The target is the gamma subunit of sarcosine oxidase from Hyphomicrobiales, or possibly one domain of it.

Target sequence: MRDLTSSWPAVPDWSHVILDRPDISARSLPLGSQHLVSGDLDTFAAKAGLADTGVGAFAETKGERYALRVARDRMLVVNAPADGGWHPDGYAVTDVSALYHVFEIEGPGLDALIGEATAMDPAIGSPSAAILFAGQQAIACHHEGRLRLHVERGFAPYIWQWLESRD

The binder is a 79-residue miniprotein with three helices.

Starting sequence: GRVTEKEAENFAREFRRQAKRILKEFGVDDDEAEEMAEELEEKFLEILQEEREAGGFNEETVRRLMPLHLRWLRKLLRQ

The two are predicted to dock like this:
């Protein structure tokens, strides 16, 4: 009987997973919190002290607290505290910290890697940070010049396999 | 809603059934394919249970994941 389970794409031990090549390095990035906010984003941003209601695809973010726009009325908020649920002020908050895995990727080959992974021109970007990256749904930004990919955790192993299998 | 333990078991049985069909497609005999599919079912259920423990998936997510795992199985069998 062939043992296919030893070759099955295992969920890596993300605490020990590092890719380090001459052109790029990549790792899992633990973040403090992630929340999806729907509805009146301006009201949420004002209450949370955010500078904006989310940047688009491949846009640069700064600081610990920031937002990524994923739809006209929806954003992913990183590291800003928020109470979950429906709020009478016109927005809803869902804690997705356990649901999104984050990769951070950098190096001199980053532009080439992005070109391999998506048809989107990162210099033009998109108002929505939600994209297809290596065939998977992701939320993509830059932070201090490094690419950050937020991926639903069940799909993270397939993004990682794509990174590992590149030439 | 979130996937219950019973629902996760049901999804894993569906994965096993589809995995067995793929194995037979690639020439594995019925008895061996059943044994291999049972092992793959156990592995897939472990994955689903880890996702449940993380607090984080619904039926739509599992329906998106299952084809990806079946495609990976086909890739392994072609090697």
């Amino acid at each position: 009987m062939r043992d296919l389970t030893s070759s099955w794409p295992a969920v890596p031990d993300w605490s020990h997973v590092i890719l380090d090549r001459p052109d790029i390095s990549a790792r899992s990035l633990p973040l403090g919190s992630q929340h999806l906010v729907s509805g009146d984003l301006d009201t949420f941003a004002a209450k949370a002290g955010l500078a904006d209601t989310g940047v688009g695809a491949f846009a640069e973010t700064k600081g610990e607290r920031y937002a990524l726009r994923v739809a006209r009325d929806r954003m992913l908020v990183v590291n800003a505290p928020a109470d979950g649920g429906w709020h009478p002020d016109g927005y809803a908050v869902t804690d997705v910290s356990a649901l999104y895995h984050v990769f951070e990727i950098e190096g001199p080959g980053l532009d080439a890697l992005i070109g391999e992974a998506t048809a989107m021109d990162p210099a033009i970007g998109s108002p929505s940070a939600a994209i297809l990256f290596a065939g998977q749904q992701a939320i993509a930004c830059h932070h201090e010049g490094r690419l950050r990919l937020h991926v639903e955790r069940g799909f993270a192993p397939y993004i990682w396999q794509w990174l590992e299998s590149r030439d | 809603g979130r996937v219950t333990e019973k629902e996760a078991e049901n999804f894993a049985r569906e994965f096993r059934r589809q995995a067995k069909r793929i194995l037979k497609e690639f020439g594995v005999d019925d008895d061996e394919a059943e044994e291999m599919a049972e092992e793959l079912e156990e592995k897939f259920l472990e994955i689903l249970q880890e996702e449940r423990e993380a607090g984080g998936f619904n039926e739509e997510t599992v329906r998106r994941l299952m084809p990806l795992h079946l495609r990976w199985l086909r890739k392994l069998l072609r090697q």

The site on the target has two main parts. Its N-terminal stretch, from Met1 to Trp14, includes the nonpolar Leu4, Trp8, Pro9 and Val11. A later segment runs from Glu152 into a helix bearing Arg153, Gly154, Phe155, Pro157, Tyr158 and Gln161. Leu99, Gln136 and Gln137 also lie at the site.

Every structure and binding change described here is computed by a model that assesses predicted interfaces, and none is measured. Each design is made from, and compared with, the best one so far, called the reference. The starting sequence is the first reference.

## Design 1: V28Y/D31E/E50D/E51T

These mutations put an aromatic ring in a binder loop, lengthen Asp31, and shorten Glu50 and Glu51 in helix 2. The model cannot place the starting binder reliably, so the old residues have no contacts to report.

Predicted binding is improved, and this design becomes the reference. The binder's Asp50 forms a salt bridge with target Arg153, hydrogen bonds to Trp14 and rests against Val11. Binder Thr51 hydrogen bonds to the backbone of target Gly154. Tyr28 only grazes target Arg2, and Glu31 makes no lasting contact. The short polar pair at 50 and 51 probably helps fix the binder's position, although no mutation is tested alone.

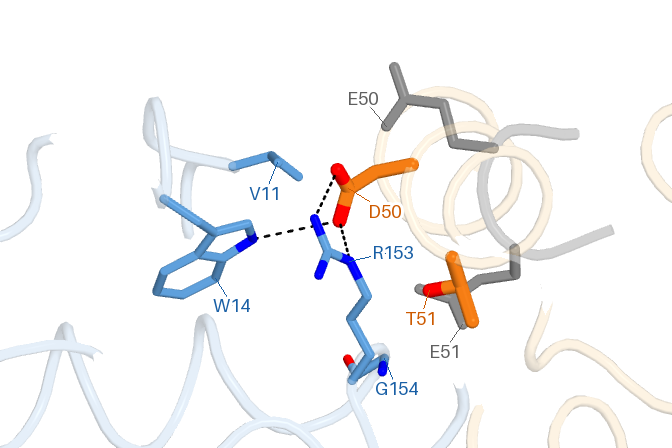
E50D/E51T, with old side chains in gray, new ones in orange, and target Val11, Trp14, Arg153 and Gly154 in blue. Each close-up shows one of several predicted models, with close polar atoms joined by dashes; only those that persist from model to model count as bonds in the text.

## Design 2: F44K/T51W/H69I/W72V

In the reference, Phe44 brushes target Trp8, and Thr51 bonds to the target backbone. His69 lies against target Trp8 and Tyr158, hydrogen bonding to the latter. Trp72 covers target Trp8, Pro9, Tyr158 and Gln161 and bonds to the backbone of Ser7.

The mutations leave predicted binding essentially unchanged and are not kept. Trp51 spreads over target residues Glu152 to Phe155, and Lys44 leans on target Trp8. However, Ile69 and Val72 both lose target Tyr158, and the hydrogen bonds from positions 51, 69 and 72 disappear. Gains in one place may offset losses in another.

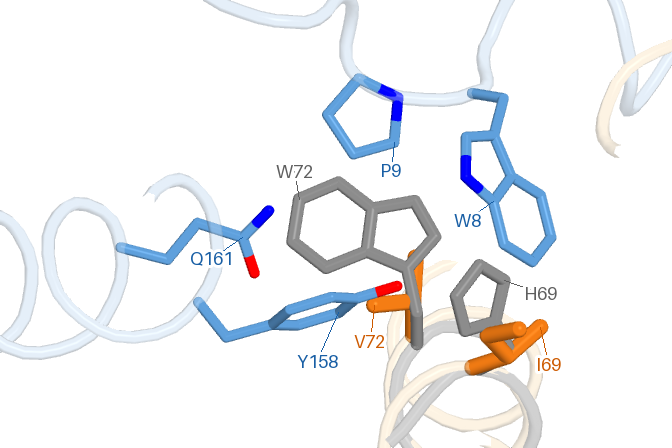
W72V/H69I beside target Trp8, Pro9, Tyr158 and Gln161, with the old binder laid onto the new pose.

## Design 3: L40K/F44D/R64Y/L73F

The binder's Leu40, Leu73 and, marginally, Phe44 touch target Trp8, with Leu40 also reaching target Leu4. Arg64 forms a salt bridge with target Glu152 and lies against Phe155.

Predicted binding is sharply reduced, so the reference stands. The model finds no dependable placement from which to read new contacts. Putting charges beside a nonpolar tryptophan ring and removing a salt bridge are both plausible causes.

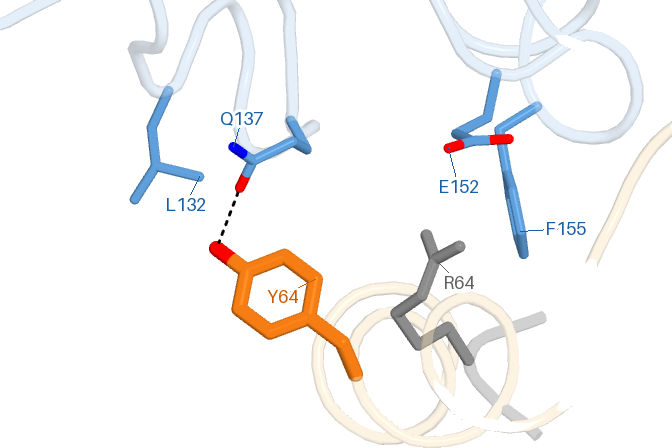
R64Y with target Leu132, Gln137, Glu152 and Phe155.

## Design 4: Y28F/E35P/R64S

Tyr28, at the fringe of target Arg2, loses its hydroxyl. Glu35, which touches target Met1, becomes proline. Arg64, the partner of target Glu152 and Phe155, shrinks to serine.

Here predicted binding is reduced, and the design is dropped. Its position on the target is uncertain. Serine cannot replace arginine's charge or reach, and proline, lacking a backbone amide hydrogen, may disturb helix 2.

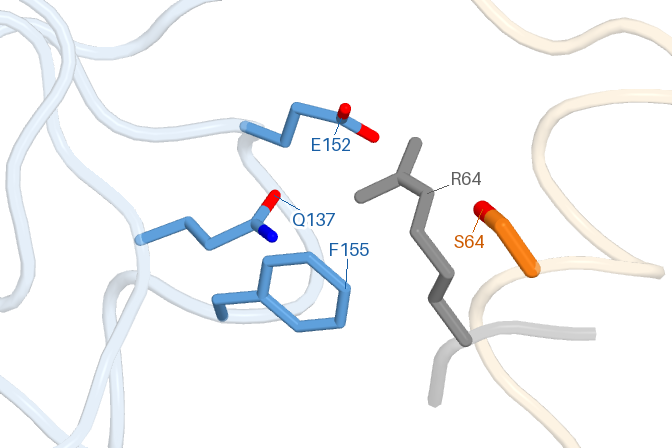
R64S with target Gln137, Glu152 and Phe155.

## Design 5: R2K/L65I/L77P

The binder's own Arg2 has no stable contact with the target. In helix 3, Leu65 sits against target Gly154 and Phe155, and Leu77 against target Leu4.

This combination greatly reduces predicted binding and is discarded, with no clear docking arrangement. Proline may fray the end of helix 3, while isoleucine, which branches closer to the backbone than leucine, may fit poorly against the target helix. The effects cannot be separated.

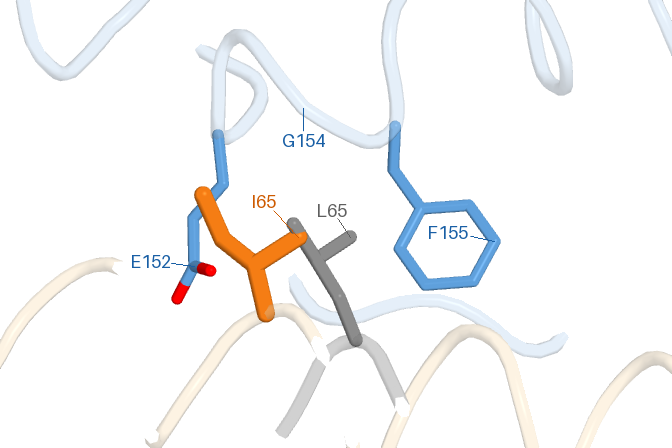
L65I with target Glu152, Gly154 and Phe155.

## Design 6: R64W

A single mutation replaces Arg64, which pairs with target Glu152 and lies along Phe155, with tryptophan.

Predicted binding is strongly reduced, and arginine stays. This change alone is enough to leave the binder without a reliable placement. Tryptophan offers plenty of surface for packing but no positive charge, which suggests that the position needs a flexible partner for target Glu152. The tyrosine and serine in designs 3 and 4 fit that reading.

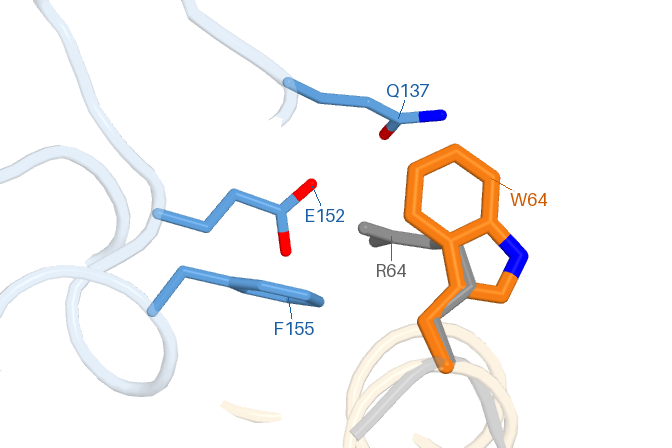
R64W near target Gln137, Glu152 and Phe155, with the variant laid onto the earlier design's pose.

## Design 7: L40A/W72F

Both side chains become smaller while staying nonpolar. Leu40 contacts target Leu4 and Trp8. Trp72 spans target Trp8, Pro9, Tyr158 and Gln161 and hydrogen bonds to the Ser7 backbone.

The pair improves predicted binding and is carried forward. Ala40 still touches target Trp8, and Phe72 retains target Trp8, Pro9 and Tyr158. The hydrogen bond is gone, as are several contacts with target Leu4, Thr5 and Gln161. Contacts alone do not explain the gain, though smaller side chains might let the helices settle more comfortably around target Trp8.

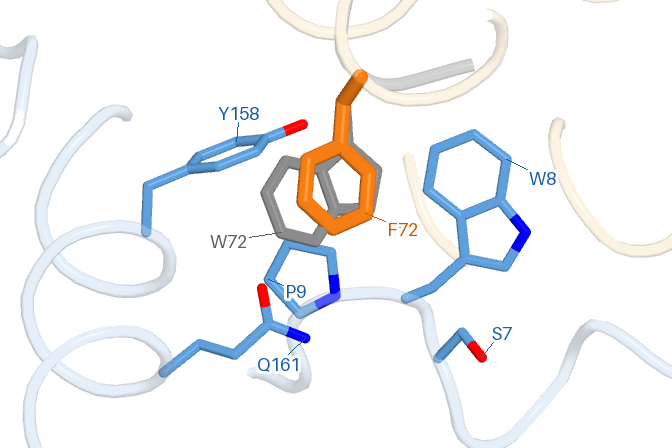
W72F with target Ser7, Trp8, Pro9, Tyr158 and Gln161.

## Design 8: E7Q/D50E/H69V

Glu7 in helix 1 makes no persistent target contact. Asp50 engages target Val11, Trp14 and Arg153, while His69 touches and hydrogen bonds to target Tyr158.

Predicted binding is reduced by a wide margin, and the reference is retained. No convincing complex emerges. The extra methylene of Glu50 could push its carboxylate out of register with its partners, or the loss of the His69 hydrogen bond could matter. This design alone cannot distinguish them.

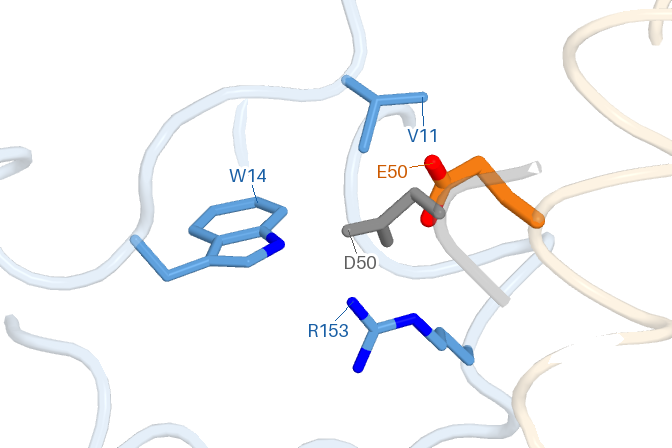
D50E with target Val11, Trp14 and Arg153.

## Design 9: K43H/T61S/H69V

Lys43 lies against target Trp8, Thr61 just reaches target Glu152, and His69 supplies a hydrogen bond to target Tyr158.

Predicted binding is greatly improved, making this the new reference. His43 contacts target Trp8 and Pro9 and hydrogen bonds to Tyr158, while Val69 nestles against the same Trp8 and Tyr158. Ser61 bonds to target Glu152. Elsewhere, binder Glu39 gains contacts with target Leu4 and Thr5, although Ile47 and Thr51 lose some packing.

His43 appears to take over the hydrogen bond that position 69 gives up. Since H69V also occurs in design 8, valine there is evidently acceptable in at least some settings.

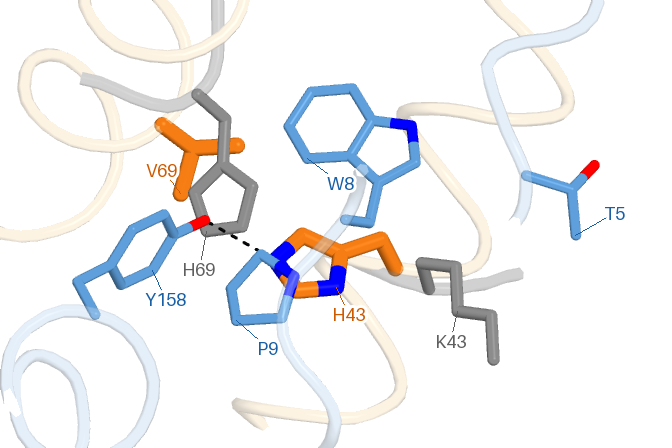
K43H/H69V with target Thr5, Trp8, Pro9 and Tyr158.

## Design 10: F15A/E35H/N58P

Neither Phe15 in helix 1 nor Asn58 in the loop before helix 3 holds a steady target contact in the reference. Glu35 touches target Met1.

With these mutations predicted binding is improved, and all three are kept. Pro58 meets target Leu99, whereas Ala15 and His35 make no lasting contact. Binder Ile47, Arg64 and Phe72 pick up target Pro157, Phe155 and Gln161, respectively, as a few other contacts lapse. Proline may help by stiffening the loop and adding nonpolar surface, but its contribution is not isolated.

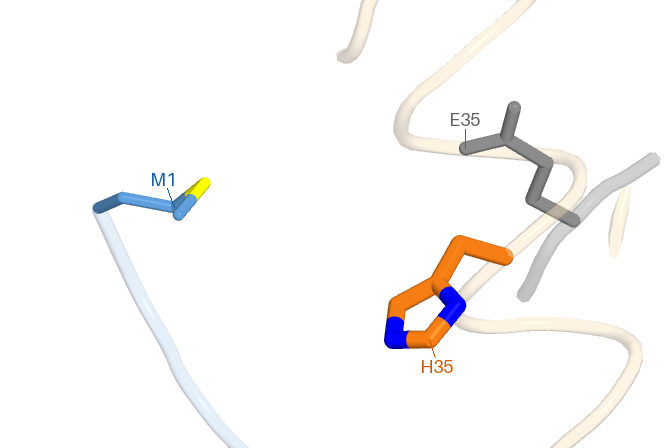
E35H with target Met1.

## Design 11: Y28L/L73P/L77Y

Tyr28 and Leu77 lightly touch target Arg2, and Leu77 also skims target Leu4. Leu73 rests on target Trp8.

The result is much reduced predicted binding, with no trustworthy placement, and the design is set aside. Pro73 is a likely contributor, since it both replaces a partner of target Trp8 and may kink helix 3 beside Phe72.

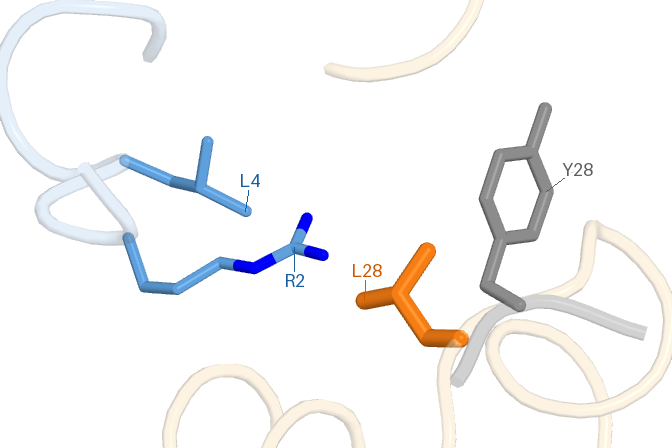
Y28L with target Arg2 and Leu4.

## Design 12: E39R/A40D/L76M

Glu39 hydrogen bonds to target Thr5 but sits near the like charge of Asp3. Ala40 contacts target Trp8. Leu76 touches target Ser7 and uses its backbone to bond to target Arg2.

Predicted binding is heavily reduced, so none of these is adopted. The model cannot settle on a bound arrangement. Arg39 could in principle relieve the charge repulsion, but any benefit may be outweighed by pressing Asp40 against the target's tryptophan, where its charge would be poorly solvated.

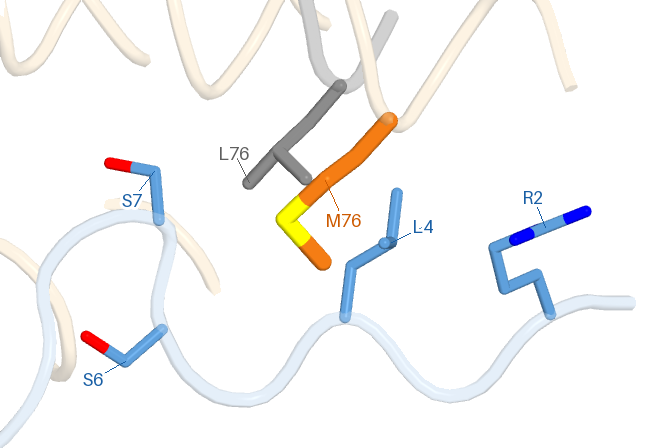
L76M with target Arg2, Leu4, Ser6 and Ser7.

## Design 13: E32S

Glu32, near the start of helix 2, lies against target Met1 and is shortened to serine.

Predicted binding is about the same, and the reference keeps glutamate. Ser32 only brushes target Met1, and binder Arg64 loses its packing against target Phe155. The contact with the target's first residue seems to contribute little.

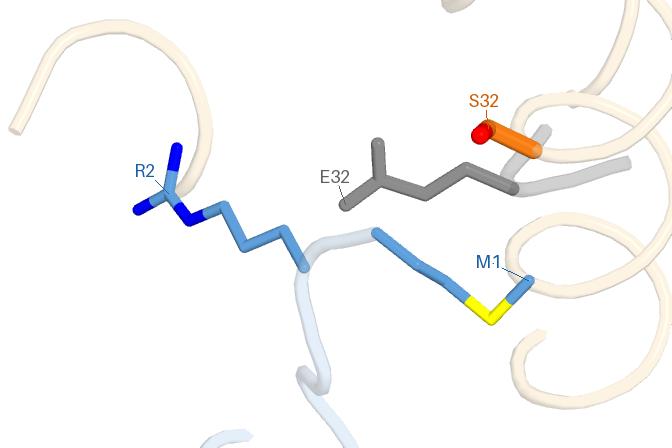
E32S with target Met1 and Arg2.

## Design 14: A40H/I47M/L68Y

All three positions face the target. Ala40 meets its Trp8, Ile47 its Gly154 and Pro157, and Leu68 its Gln136, Phe155 and Tyr158.

Predicted binding is markedly reduced, a large loss that leaves the reference in place. Yet the new contacts look reasonable. His40 touches target Trp8, Met47 shifts to target Val11 and Tyr158, and Tyr68 keeps its partners while adding a hydrogen bond to target Gln136. Meanwhile, His43 loses packing against target Tyr158, and Phe72 against target Gln161. The contacts do not fully explain the loss, but the bulkier residues may crowd a closely fitted interface.

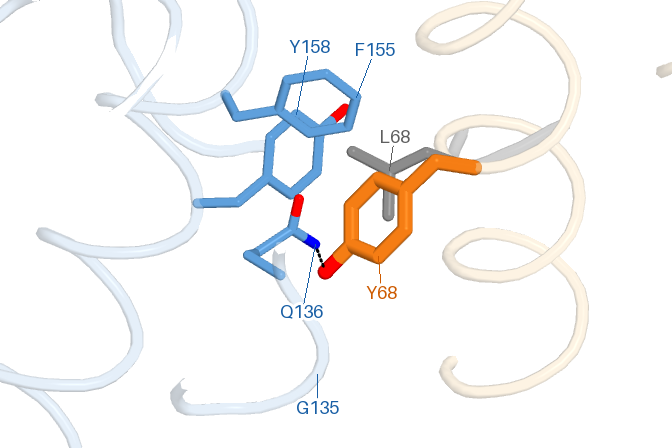
L68Y with target Gly135, Gln136, Phe155 and Tyr158.

## Design 15: E46A

Glu46 in helix 2, which rests against target Val11, is trimmed to alanine.

This mutation improves predicted binding and joins the reference. Ala46 scarcely reaches target Val11, so added contact is not the explanation. Removing a charge next to a nonpolar residue may help, as may alanine's strong preference for helices.

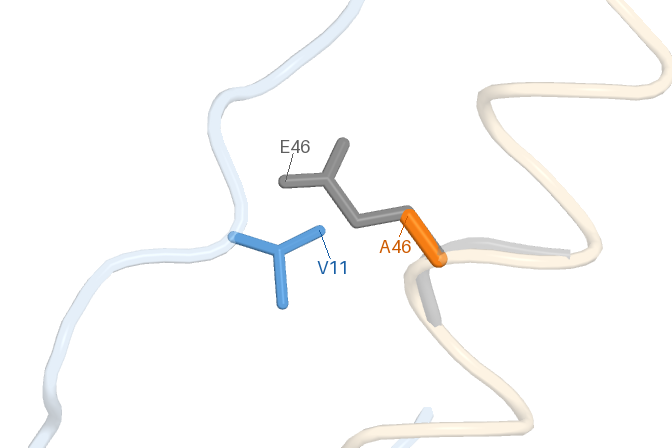
E46A with target Val11.

## The resulting binder

Design 15 is the best overall, with a confidently modelled interface and predicted binding far improved over the start. It carries F15A/V28Y/D31E/E35H/L40A/K43H/E46A/E50D/E51T/N58P/T61S/H69V/W72F.

Final sequence: GRVTEKEAENFAREARRQAKRILKEFGYDDEEAEHMAEEAEEHFLAILQDTREAGGFPEESVRRLMPLVLRFLRKLLRQ

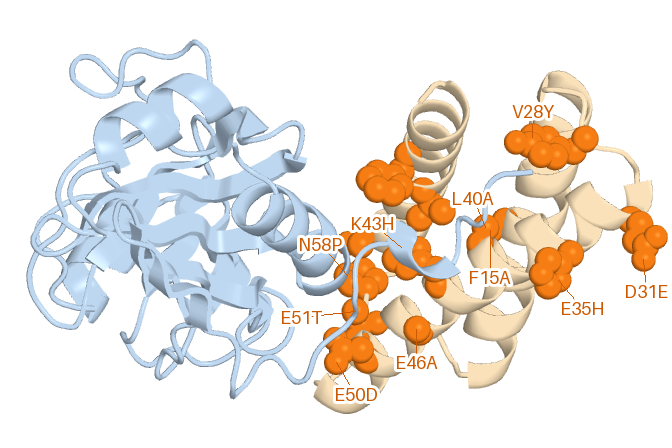
The final complex, with the target in pale blue, the binder in pale orange, and side chains that differ from the start as orange spheres.

## What the predictions favor

Binder helices 2 and 3 and their connecting loop carry the interface. Around target Trp8, Pro9 and Tyr158, the predictions favor a snug, mostly nonpolar surface of Ala40, Val69, Phe72 and Leu73, with His43 supplying a hydrogen bond to the tyrosine. The binder's hydrophobic Ile47, Phe57, Leu65 and Leu68 cover the target helix around Gly154 and Phe155, and Pro58 reaches target Leu99.

Complementary charges flank this packing. Binder Asp50 pairs with target Arg153, while Arg64, supported by the small polar Ser61, pairs with target Glu152. Single mutations favor arginine over tryptophan at 64 and alanine over glutamate at 46. The other preferences rest on grouped mutations and modelled contacts.

With that caution, the predictions argue against replacing Arg64, lengthening Asp50, placing charged or bulky polar residues at position 40, and putting proline within the binding helices. They tend to favor side chains that fit closely over larger ones that simply touch more of the target.